Antibody Fv edits against a Terasakiella HPt domain-containing protein

Target, the HPt domain-containing protein from Terasakiella: MTDQSEMLEKLKLLRERFTQRLKDTHTEISTWSGNSHITALIEICHKLAGTAGTYGYGELSVEMKTLELQLIDIKDQDLTDEQALTLYKKAEETIKNALK

Starting Fv, with the heavy chain (HC) and light chain (LC) each numbered sequentially: VH: QVQLVQSGAEVKKPGASVKVSCKGSGYNFTSHAIHWVRQAPGQRLEWIGEINPKSGKTRYNQKFKGRVTLTVDISASTAYMELSSLRSEDTAVYYCARLQGFVPDDDIWGQGTLVTVSS VL: DVVMTQSPLSLPVTPGEPASISCRSSQSLSSRYLLNTLNWYLQKPGQSPQLLIYGVSDRFSGVPDRFSGSGSGTDFTLKISRVEAEDVGVYYCMQANLRLVTFGQGTKVEIK

Computed backbone of the complex, before any changes:
């Protein structure tokens, strides 16, 4: 393989690993119930916003940054379990749409 | 089936207080906020406030400036609205509700409680 | 505070004809509603309000597809593609966020 061909293969593998991380993250969020996961959700959004663009998920990176900022604005509000579930499901759907 | 059932009609004099109950059934009572909304005769719907049954924390419409108190009894799956220093303008039907706000879910309203304030 | 203004306030209709109700907010409602929403309710005579549309355009369970919602920013519309006799009552738009809930004045829809 040429040096350029080896670089392209390495980039494909790194993207495939990131795609698997997205699937795993979606699965993790899908198990959440109650109102105790908002801080963990903020951290997930922060990390994805910072890394997704590197692996060709630029739209996801923007969407995760938007969601992160919105979650920070409300993190100290007293949320019902239903309100928290709404936020978890918005993050799930965002990740799911990126995987299509 | 999910239901909110309210206490019966009340007739009060100006300056009195009224306490309306709202019993929830058919769902986990602590999972959703309970909102209170009133409607004076011929007038629009007016939000009074909400309570998170799990935490007991409340949020109020500033118009009621400390005249309203929302509480819950989790063991009875019942929310309460108490409105004090009643005026004739407080004559209205008072509703409790789970309002649809964010996720597709059951939007459910109680049947309403008529509170009449007259001298 | 957010003020919701509906027009018209009275809307006589002929069955089978379309109808349209406008709702304007005093503050922009972002199209990215994290915990903010714009809903439409119908209150039939003698009944509690019932939800028609939530999230600007999503029909609530069991609501016929002749009802549709649209809009963004400050301007929102409920449309009934073909009015039926059972559609009479007062229609309310509602804005909700974590701070407050605000209803419009109502639009009375009646058969002429």
């Amino acid at each position: 393989m040429t040096d350029q061909s080896e670089m392209l293969e390495k980039l494909k593998l790194l993207r495939e690993r990131f795609t698997q991380r997205l699937k795993d993250t979606h699965t993790e969020i899908s198990t959440w119930s109650g109102n105790s996961h908002i801080t963990a959700l903020i951290e997930i959004c922060h990390k994805l916003a910072g890394t997704a663009g590197t692996y060709g998920y630029g739209e996801l990176s923007v969407e995760m940054k938007t969601l992160e900022l919105q979650l920070i604005d409300i993190k100290d509000q007293d949320l019902t379990d239903e309100q928290a579930l709404t936020l978890y499901k918005k993050a799930e759907e965002t990740i799911k749409n990126a995987l299509k | 089936q999910v239901q909110l059932v309210q206490s019966g009609a009340e007739v009060k004099k100006p300056g009195a207080s009224v306490k309306v109950s709202c019993k929830g059934s058919g769902y986990n009572f602590t999972s959703h906020a309970i909102h209170w909304v009133r409607q004076a005769p011929g007038q629009r719907l007016e939000w009074i406030g909400e309570i998170n049954p799990k935490s007991g924390k409340t949020r109020y419409n500033q118009k009621f400036k400390g005249r309203v108190t929302l509480t819950v009894d989790i063991s009875a799956s019942t929310a309460y609205m108490e409105l004090s220093s009643l005026r004739s303008e407080d004559t209205a039907v008072y509703y409790c509700a789970r309002l649809q706000g964010f996720v597709p879910d059951d939007d459910i309203w109680g049947q309403g409680t008529l509170v009449t304030v007259s001298s | 505070d957010v003020v919701m203004t509906q027009s018209p306030l009275s809307l006589p209709v002929t069955p089978g004809e379309p109808a349209s109700i406008s709702c304007r907010s005093s503050q922009s409602l972002s199209s990215r509603y994290l915990l903010n929403t714009l809903n439409w309710y119908l209150q039939k005579p003698g009944q509690s309000p019932q939800l028609l549309i939530y999230g600007v355009s999503d029909r609530f369970s069991g609501v016929p597809d002749r009802f549709s919602g649209s809009g963004s920013g400050t301007d929102f519309t409920l449309k009934i593609s073909r009015v039926e006799a059972e559609d009479v009552g007062v229609y309310y738009c509602m804005q909700a966020n974590l701070r407050l809930v605000t209803f419009g004045q109502g639009t009375k829809v009646e058969i002429k």

All structures and effects on binding described here were computed by a prediction model, not measured in a laboratory.

Step 1. HC K54T + LC L34I + LC L98F was expected to hurt binding severely. In the starting design, HC K54 formed a salt bridge with target D81, LC L34 lay against target L67, Q70, L87 and K90, and LC L98 met target I74 and L79. The variant could not be placed reliably, so lost charge pairing and altered hydrophobic fit both remained possible causes. The starting Fv stayed the working design.

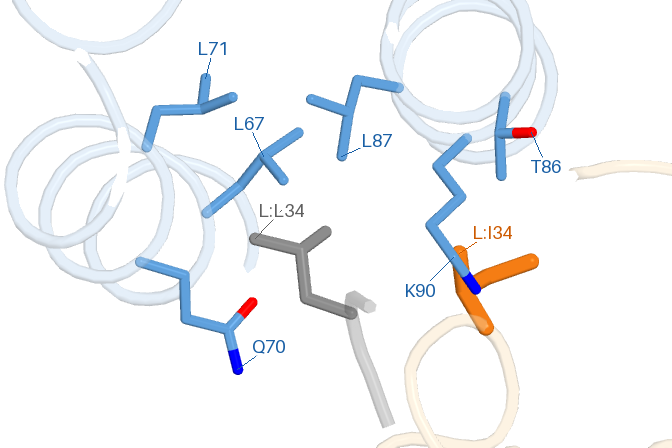
LC L34I near target L67, Q70, L87 and K90, with the old side chain gray, the new one orange and target residues blue. Throughout, dashed lines are the polar contacts of just the one model drawn; the discussion ignores those that don't recur across predictions.

Step 2. HC H32N + HC D106N + LC L100G was expected to help, and became the working design. HC N32 packed against target E82 as the histidine had, while HC N106 gained a hydrogen bond to that glutamate. LC position 100 had no stable contact before or after. Exchanging a carboxylate for a neutral donor plausibly suited this acidic surface, although no edit was tested alone.

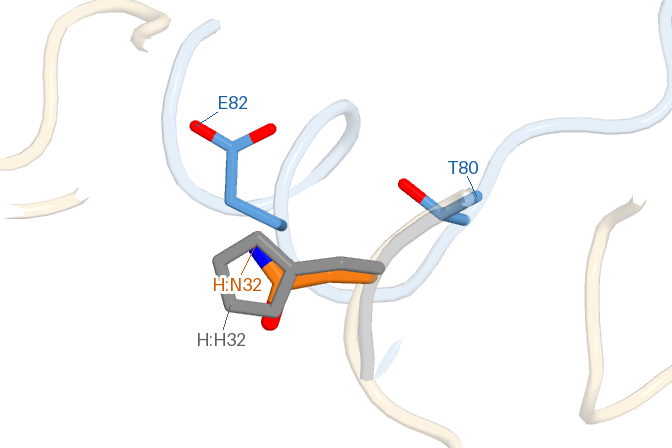
HC H32N beside target T80 and E82.

Step 3. HC N52G + HC G101E + HC F102L was expected to hurt greatly and was discarded. HC N52 had hydrogen-bonded to target D78, HC G101 had grazed target E82, and HC F102 had rested on target T86. No dependable binding mode emerged. Glycine could not supply the asparagine's amide, and the new glutamate may have repelled target E82.

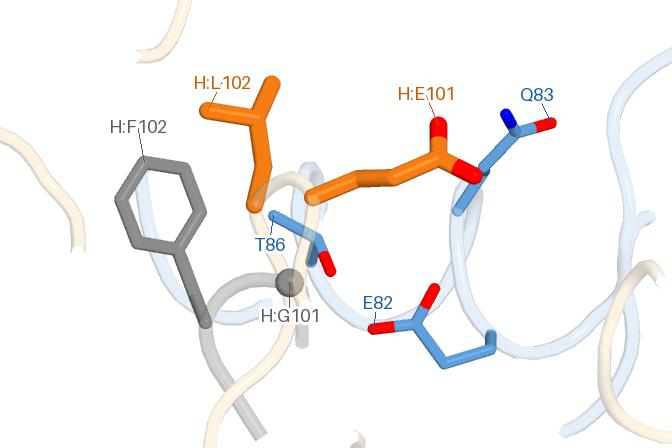
HC G101E + HC F102L with target E82, Q83 and T86.

Step 4. The pair HC S31R + LC Y33Q was expected to help and was carried forward. HC S31 had made main-chain hydrogen bonds with target D81 and E82; the arginine retained the latter and packed against target D81. LC Y33 had only brushed target Q70 and D73, and the glutamine made no lasting contact. Positive charge near the acidic residues offered a possible explanation, but either edit could have contributed.

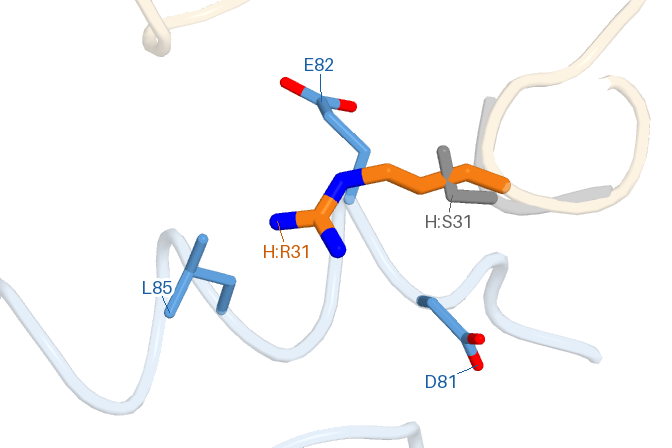
HC S31R near target D81, E82 and L85.

Step 5. Together, HC K57R + LC R32L + LC L35A were expected to hurt badly, and none was kept. The Fv shifted: HC position 57 left target D78 to bond with the target D73 backbone, and LC position 32 traded a faint contact with target Q70 for packing on L67. LC A35 lost the leucine's contacts with target Q83, T86 and L87, while HC N52 stopped packing against target D78. Shortening LC L35 may have removed a hydrophobic anchor.

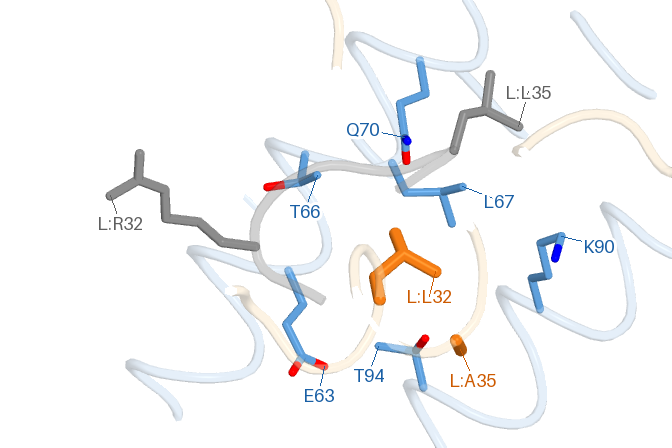
LC R32L + LC L35A with target L67, Q70 and K90.

Step 6. HC K54Y + HC K57H + HC G101K was rejected, as it was expected to hurt substantially. It removed the lysines that had paired with target D81 and leaned on target D78, and put a long side chain where glycine had skimmed target E82. The new complex was too uncertain to interpret, but loss of the salt bridge, shared with step 1, was a candidate cause.

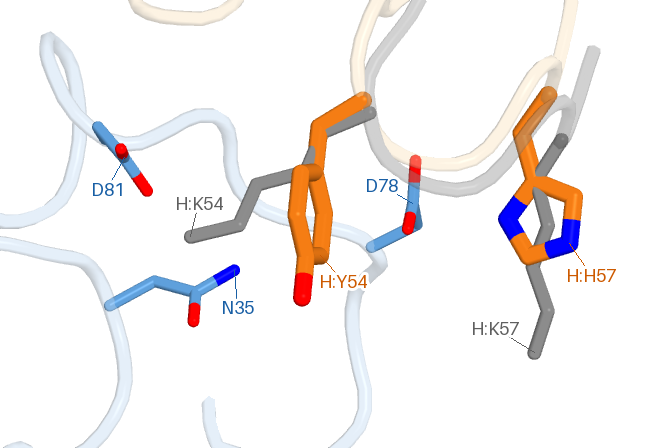
HC K54Y + HC K57H near target N35, D78 and D81.

Step 7. LC N36S was expected to leave binding essentially unchanged and was not adopted. Neither asparagine nor serine engaged the target consistently, which probably explained the tolerance.

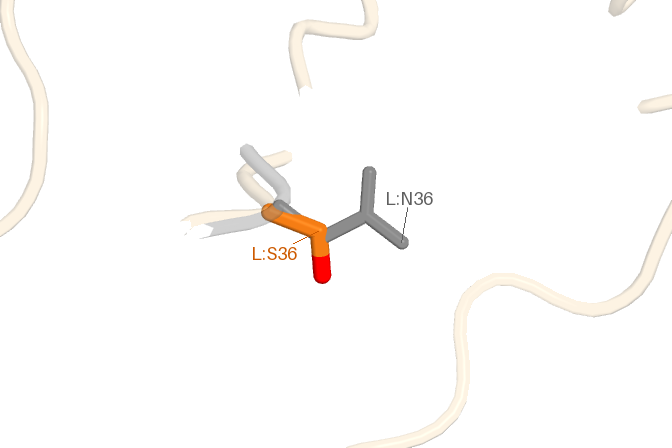
LC N36S, with no target residue close enough to be drawn.

Step 8. HC R59I + HC V103A was expected neither to help nor to hurt appreciably, so the working design stood. Isoleucine gave up the arginine's hydrogen bond to the target D78 backbone, alanine lost the valine's packing on target E82, and HC N52 no longer packed against target D78. A new backbone hydrogen bond between HC F102 and target E82 may have compensated, or the lost contacts may have mattered little.

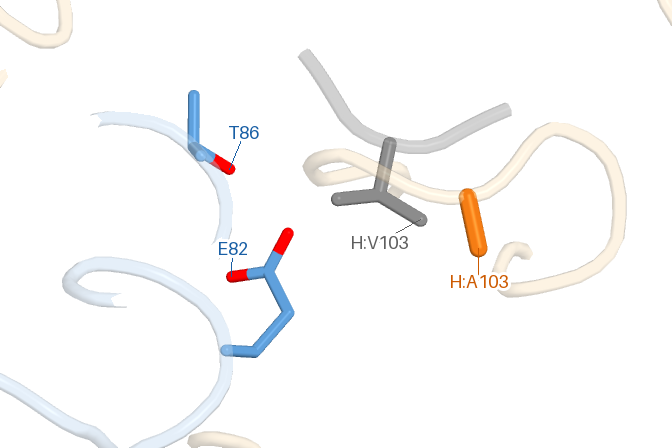
HC V103A beside target E82 and T86.

Step 9. HC A33K + HC R59K was expected to hurt and was set aside. HC K33 pressed on target T80, which alanine had scarcely reached. HC K59 lost the bond to the target D78 backbone and only grazed target Q77, and LC L98 came away from target L79. Since step 8 had tolerated losing HC R59, crowding at HC position 33 seemed the likelier cause.

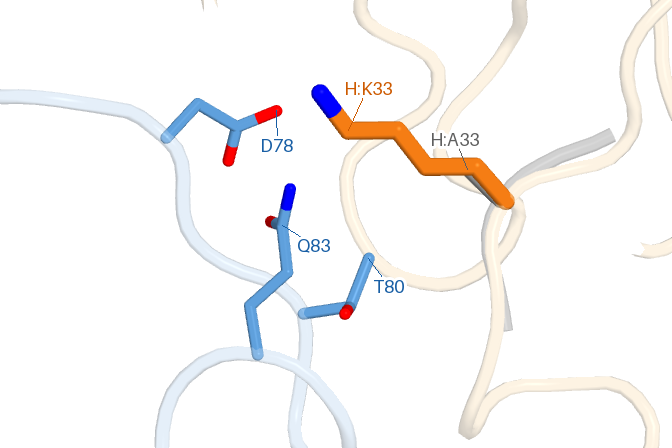
HC A33K among target D78, T80 and Q83.

Step 10. HC N52G + LC S31D, expected to hurt severely, was also dropped. HC N52 had engaged target D78 and T80, and LC S31 had made a backbone hydrogen bond with target Q70. As in step 3, a variant with glycine at HC position 52 found no reliable placement. This implicated the missing amide without excluding an effect of the added aspartate.

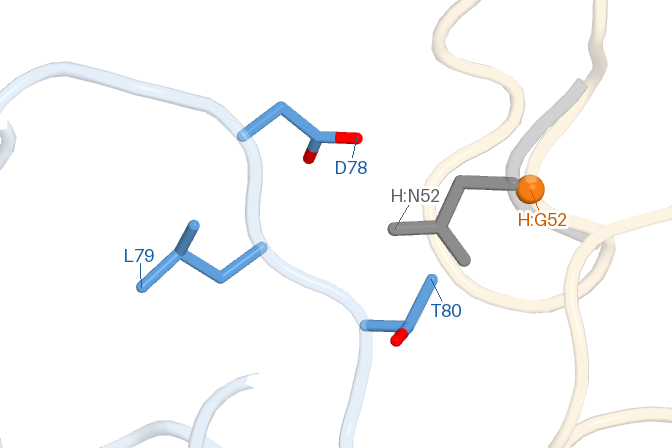
HC N52G next to target D78, L79 and T80.

Step 11. The combination HC K54Y + HC K57Y + HC V103T was expected to hurt heavily and was not retained. The original residues had contacted target D81, D78 and E82, respectively, but no trustworthy contacts could be assigned to their replacements. Neutral tyrosines were presumably poorer partners than lysines for these carboxylates.

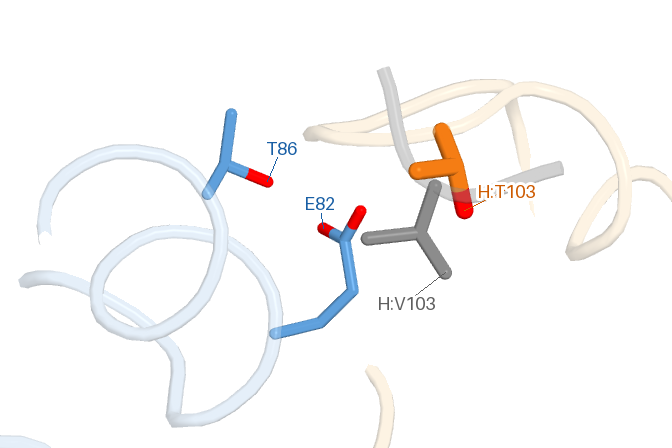
HC V103T near target E82 and T86.

Step 12. HC F102E alone was expected to help, and it entered the working design. Glutamate packed against target T86 just as phenylalanine had, so an aromatic ring appeared unnecessary there. The contacts did not explain the gain.

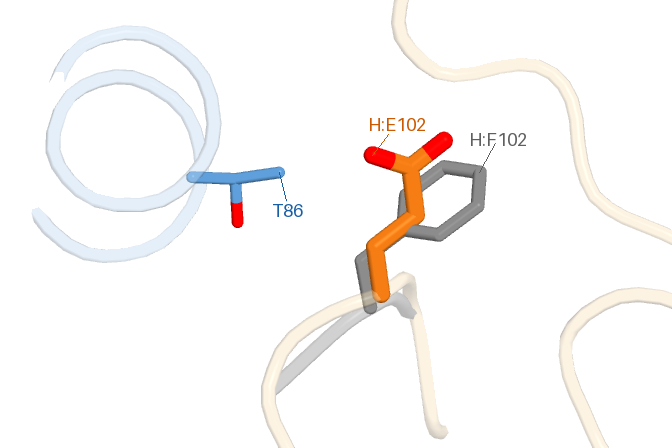
HC F102E beside target T86.

Step 13. HC S55T + LC S31N + LC L34Y was expected to hurt greatly, leaving the working design as it was. HC T55 preserved the hydrogen bond to target D78 and added packing, whereas LC N31 lost the backbone bond to target Q70. LC Y34 still met target L67, Q70, L87 and K90, but no longer L71 or I74. The flat, more polar tyrosine may have fitted this hydrophobic patch less well than leucine.

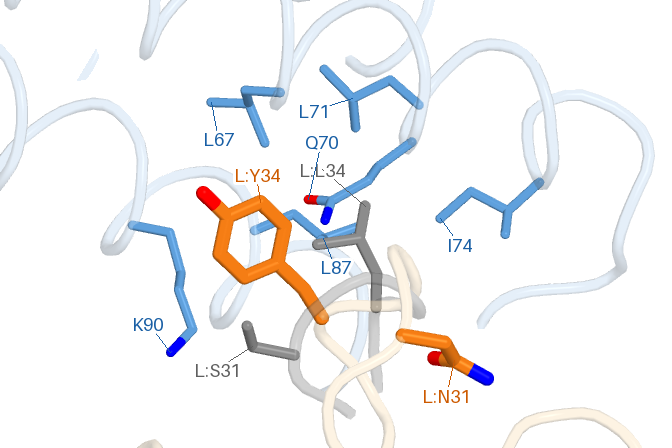
LC S31N + LC L34Y with target L67, Q70, L71, I74, L87 and K90.

Step 14. By itself, HC N52T was expected to hurt severely and was rejected. Asparagine had hydrogen-bonded to target D78 and the target L79 backbone while packing against target D78 and T80. Threonine kept only the contact with target T80, suggesting that its shorter, branched side chain could not reproduce the amide's bonds to this loop.

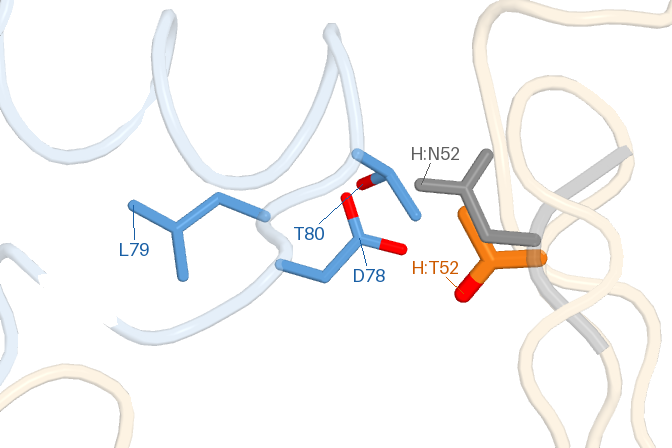
HC N52T next to target D78, L79 and T80.

Step 15. HC N52T + HC E102N was expected to hurt badly and was not kept. The Fv moved, with HC T52 leaving the target D78 loop for target D81 and the E82 backbone. HC N102 lost target T86 and only brushed K90, and HC R31 lost its main-chain bonds. New contacts, including a hydrogen bond from HC K54 to target S33, apparently did not compensate, and HC E50 came close to the like-charged target E82.

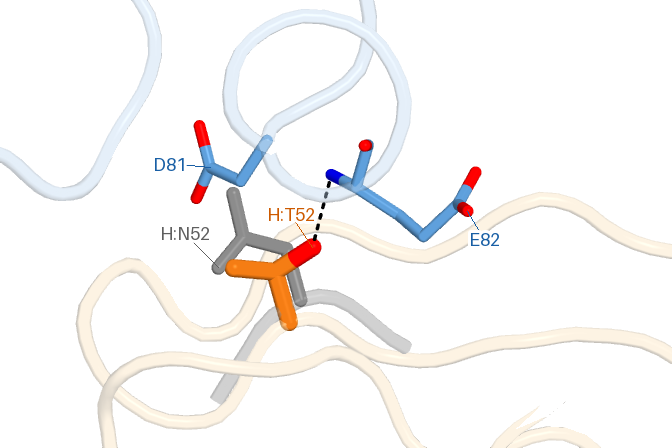
HC N52T with target D81 and E82.

Step 16. HC R31H + HC E102S + HC N106Y was expected to hurt substantially and was discarded. HC H31 added a hydrogen bond to target E82 but lost the main-chain bond to target D81. HC S102 kept target T86 and reached Q83 and L87, while HC Y106 lost what had become a marginal contact with target E82. Meanwhile, LC S31 lost its bond to target Q70, and LC L35 left target T86 and L87. These LC losses may have outweighed the HC gains.

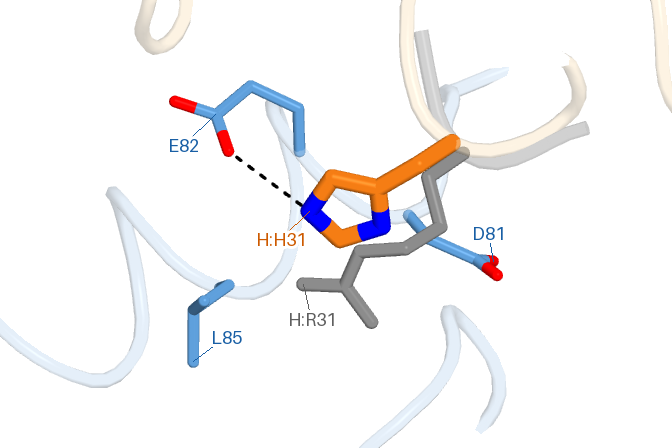
HC R31H near target D81, E82 and L85.

Step 17. HC R31I + HC S55R was expected to hurt greatly and was not adopted. Isoleucine preserved the main-chain bonds to target D81 and E82 and packed against both. HC R55, however, lost the serine's hydrogen bond to target D78, and HC N52 ceased packing there. Arginine may have been too bulky at HC position 55 despite its complementary charge, though losing the charge at HC position 31 could also have mattered.

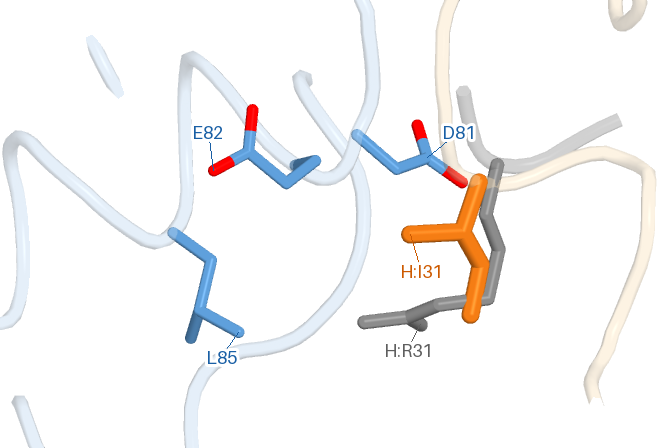
HC R31I near target D81, E82 and L85.

The best design was the working design from step 12, carrying HC S31R + HC H32N + HC F102E + HC D106N + LC Y33Q + LC L100G. Collectively, these edits were expected to help binding greatly relative to the start, although the modelled interface was only moderately certain.

Final sequence: VH: QVQLVQSGAEVKKPGASVKVSCKGSGYNFTRNAIHWVRQAPGQRLEWIGEINPKSGKTRYNQKFKGRVTLTVDISASTAYMELSSLRSEDTAVYYCARLQGEVPDNDIWGQGTLVTVSS VL: DVVMTQSPLSLPVTPGEPASISCRSSQSLSSRQLLNTLNWYLQKPGQSPQLLIYGVSDRFSGVPDRFSGSGSGTDFTLKISRVEAEDVGVYYCMQANLRGVTFGQGTKVEIK

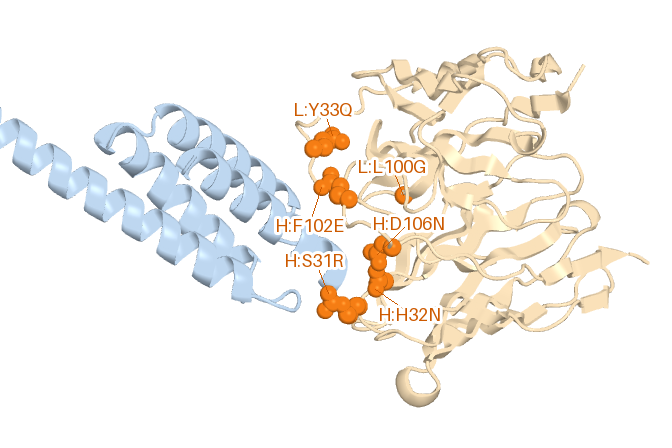
The whole final complex, with the target pale blue, the binder pale orange and side chains that differ from the start as orange spheres.

Against the acidic target stretch from D78 to E82, the predictions favored compact hydrogen-bond donors and well-placed positive charge. Asparagine at HC 52 had the clearest support, because replacing it alone was very costly. Serine at HC 55, lysines at HC 54 and 57, arginine at HC 31 and asparagines at HC 32 and 106 were supported only by combined edits. On the hydrophobic surface around target L67, L71, I74, L79 and L87, the favored designs kept leucines at LC 34, 35 and 98, likewise never tested singly. Beside target T86, glutamate was preferred to phenylalanine at HC 102.

The predictions argued against shortening HC N52, and against combinations that removed the salt bridge to target D81, put long side chains at HC 33 or 55, or reshaped the LC leucines. They favored holding the acidic stretch and the hydrophobic surface together over adding contacts at one at the expense of the other.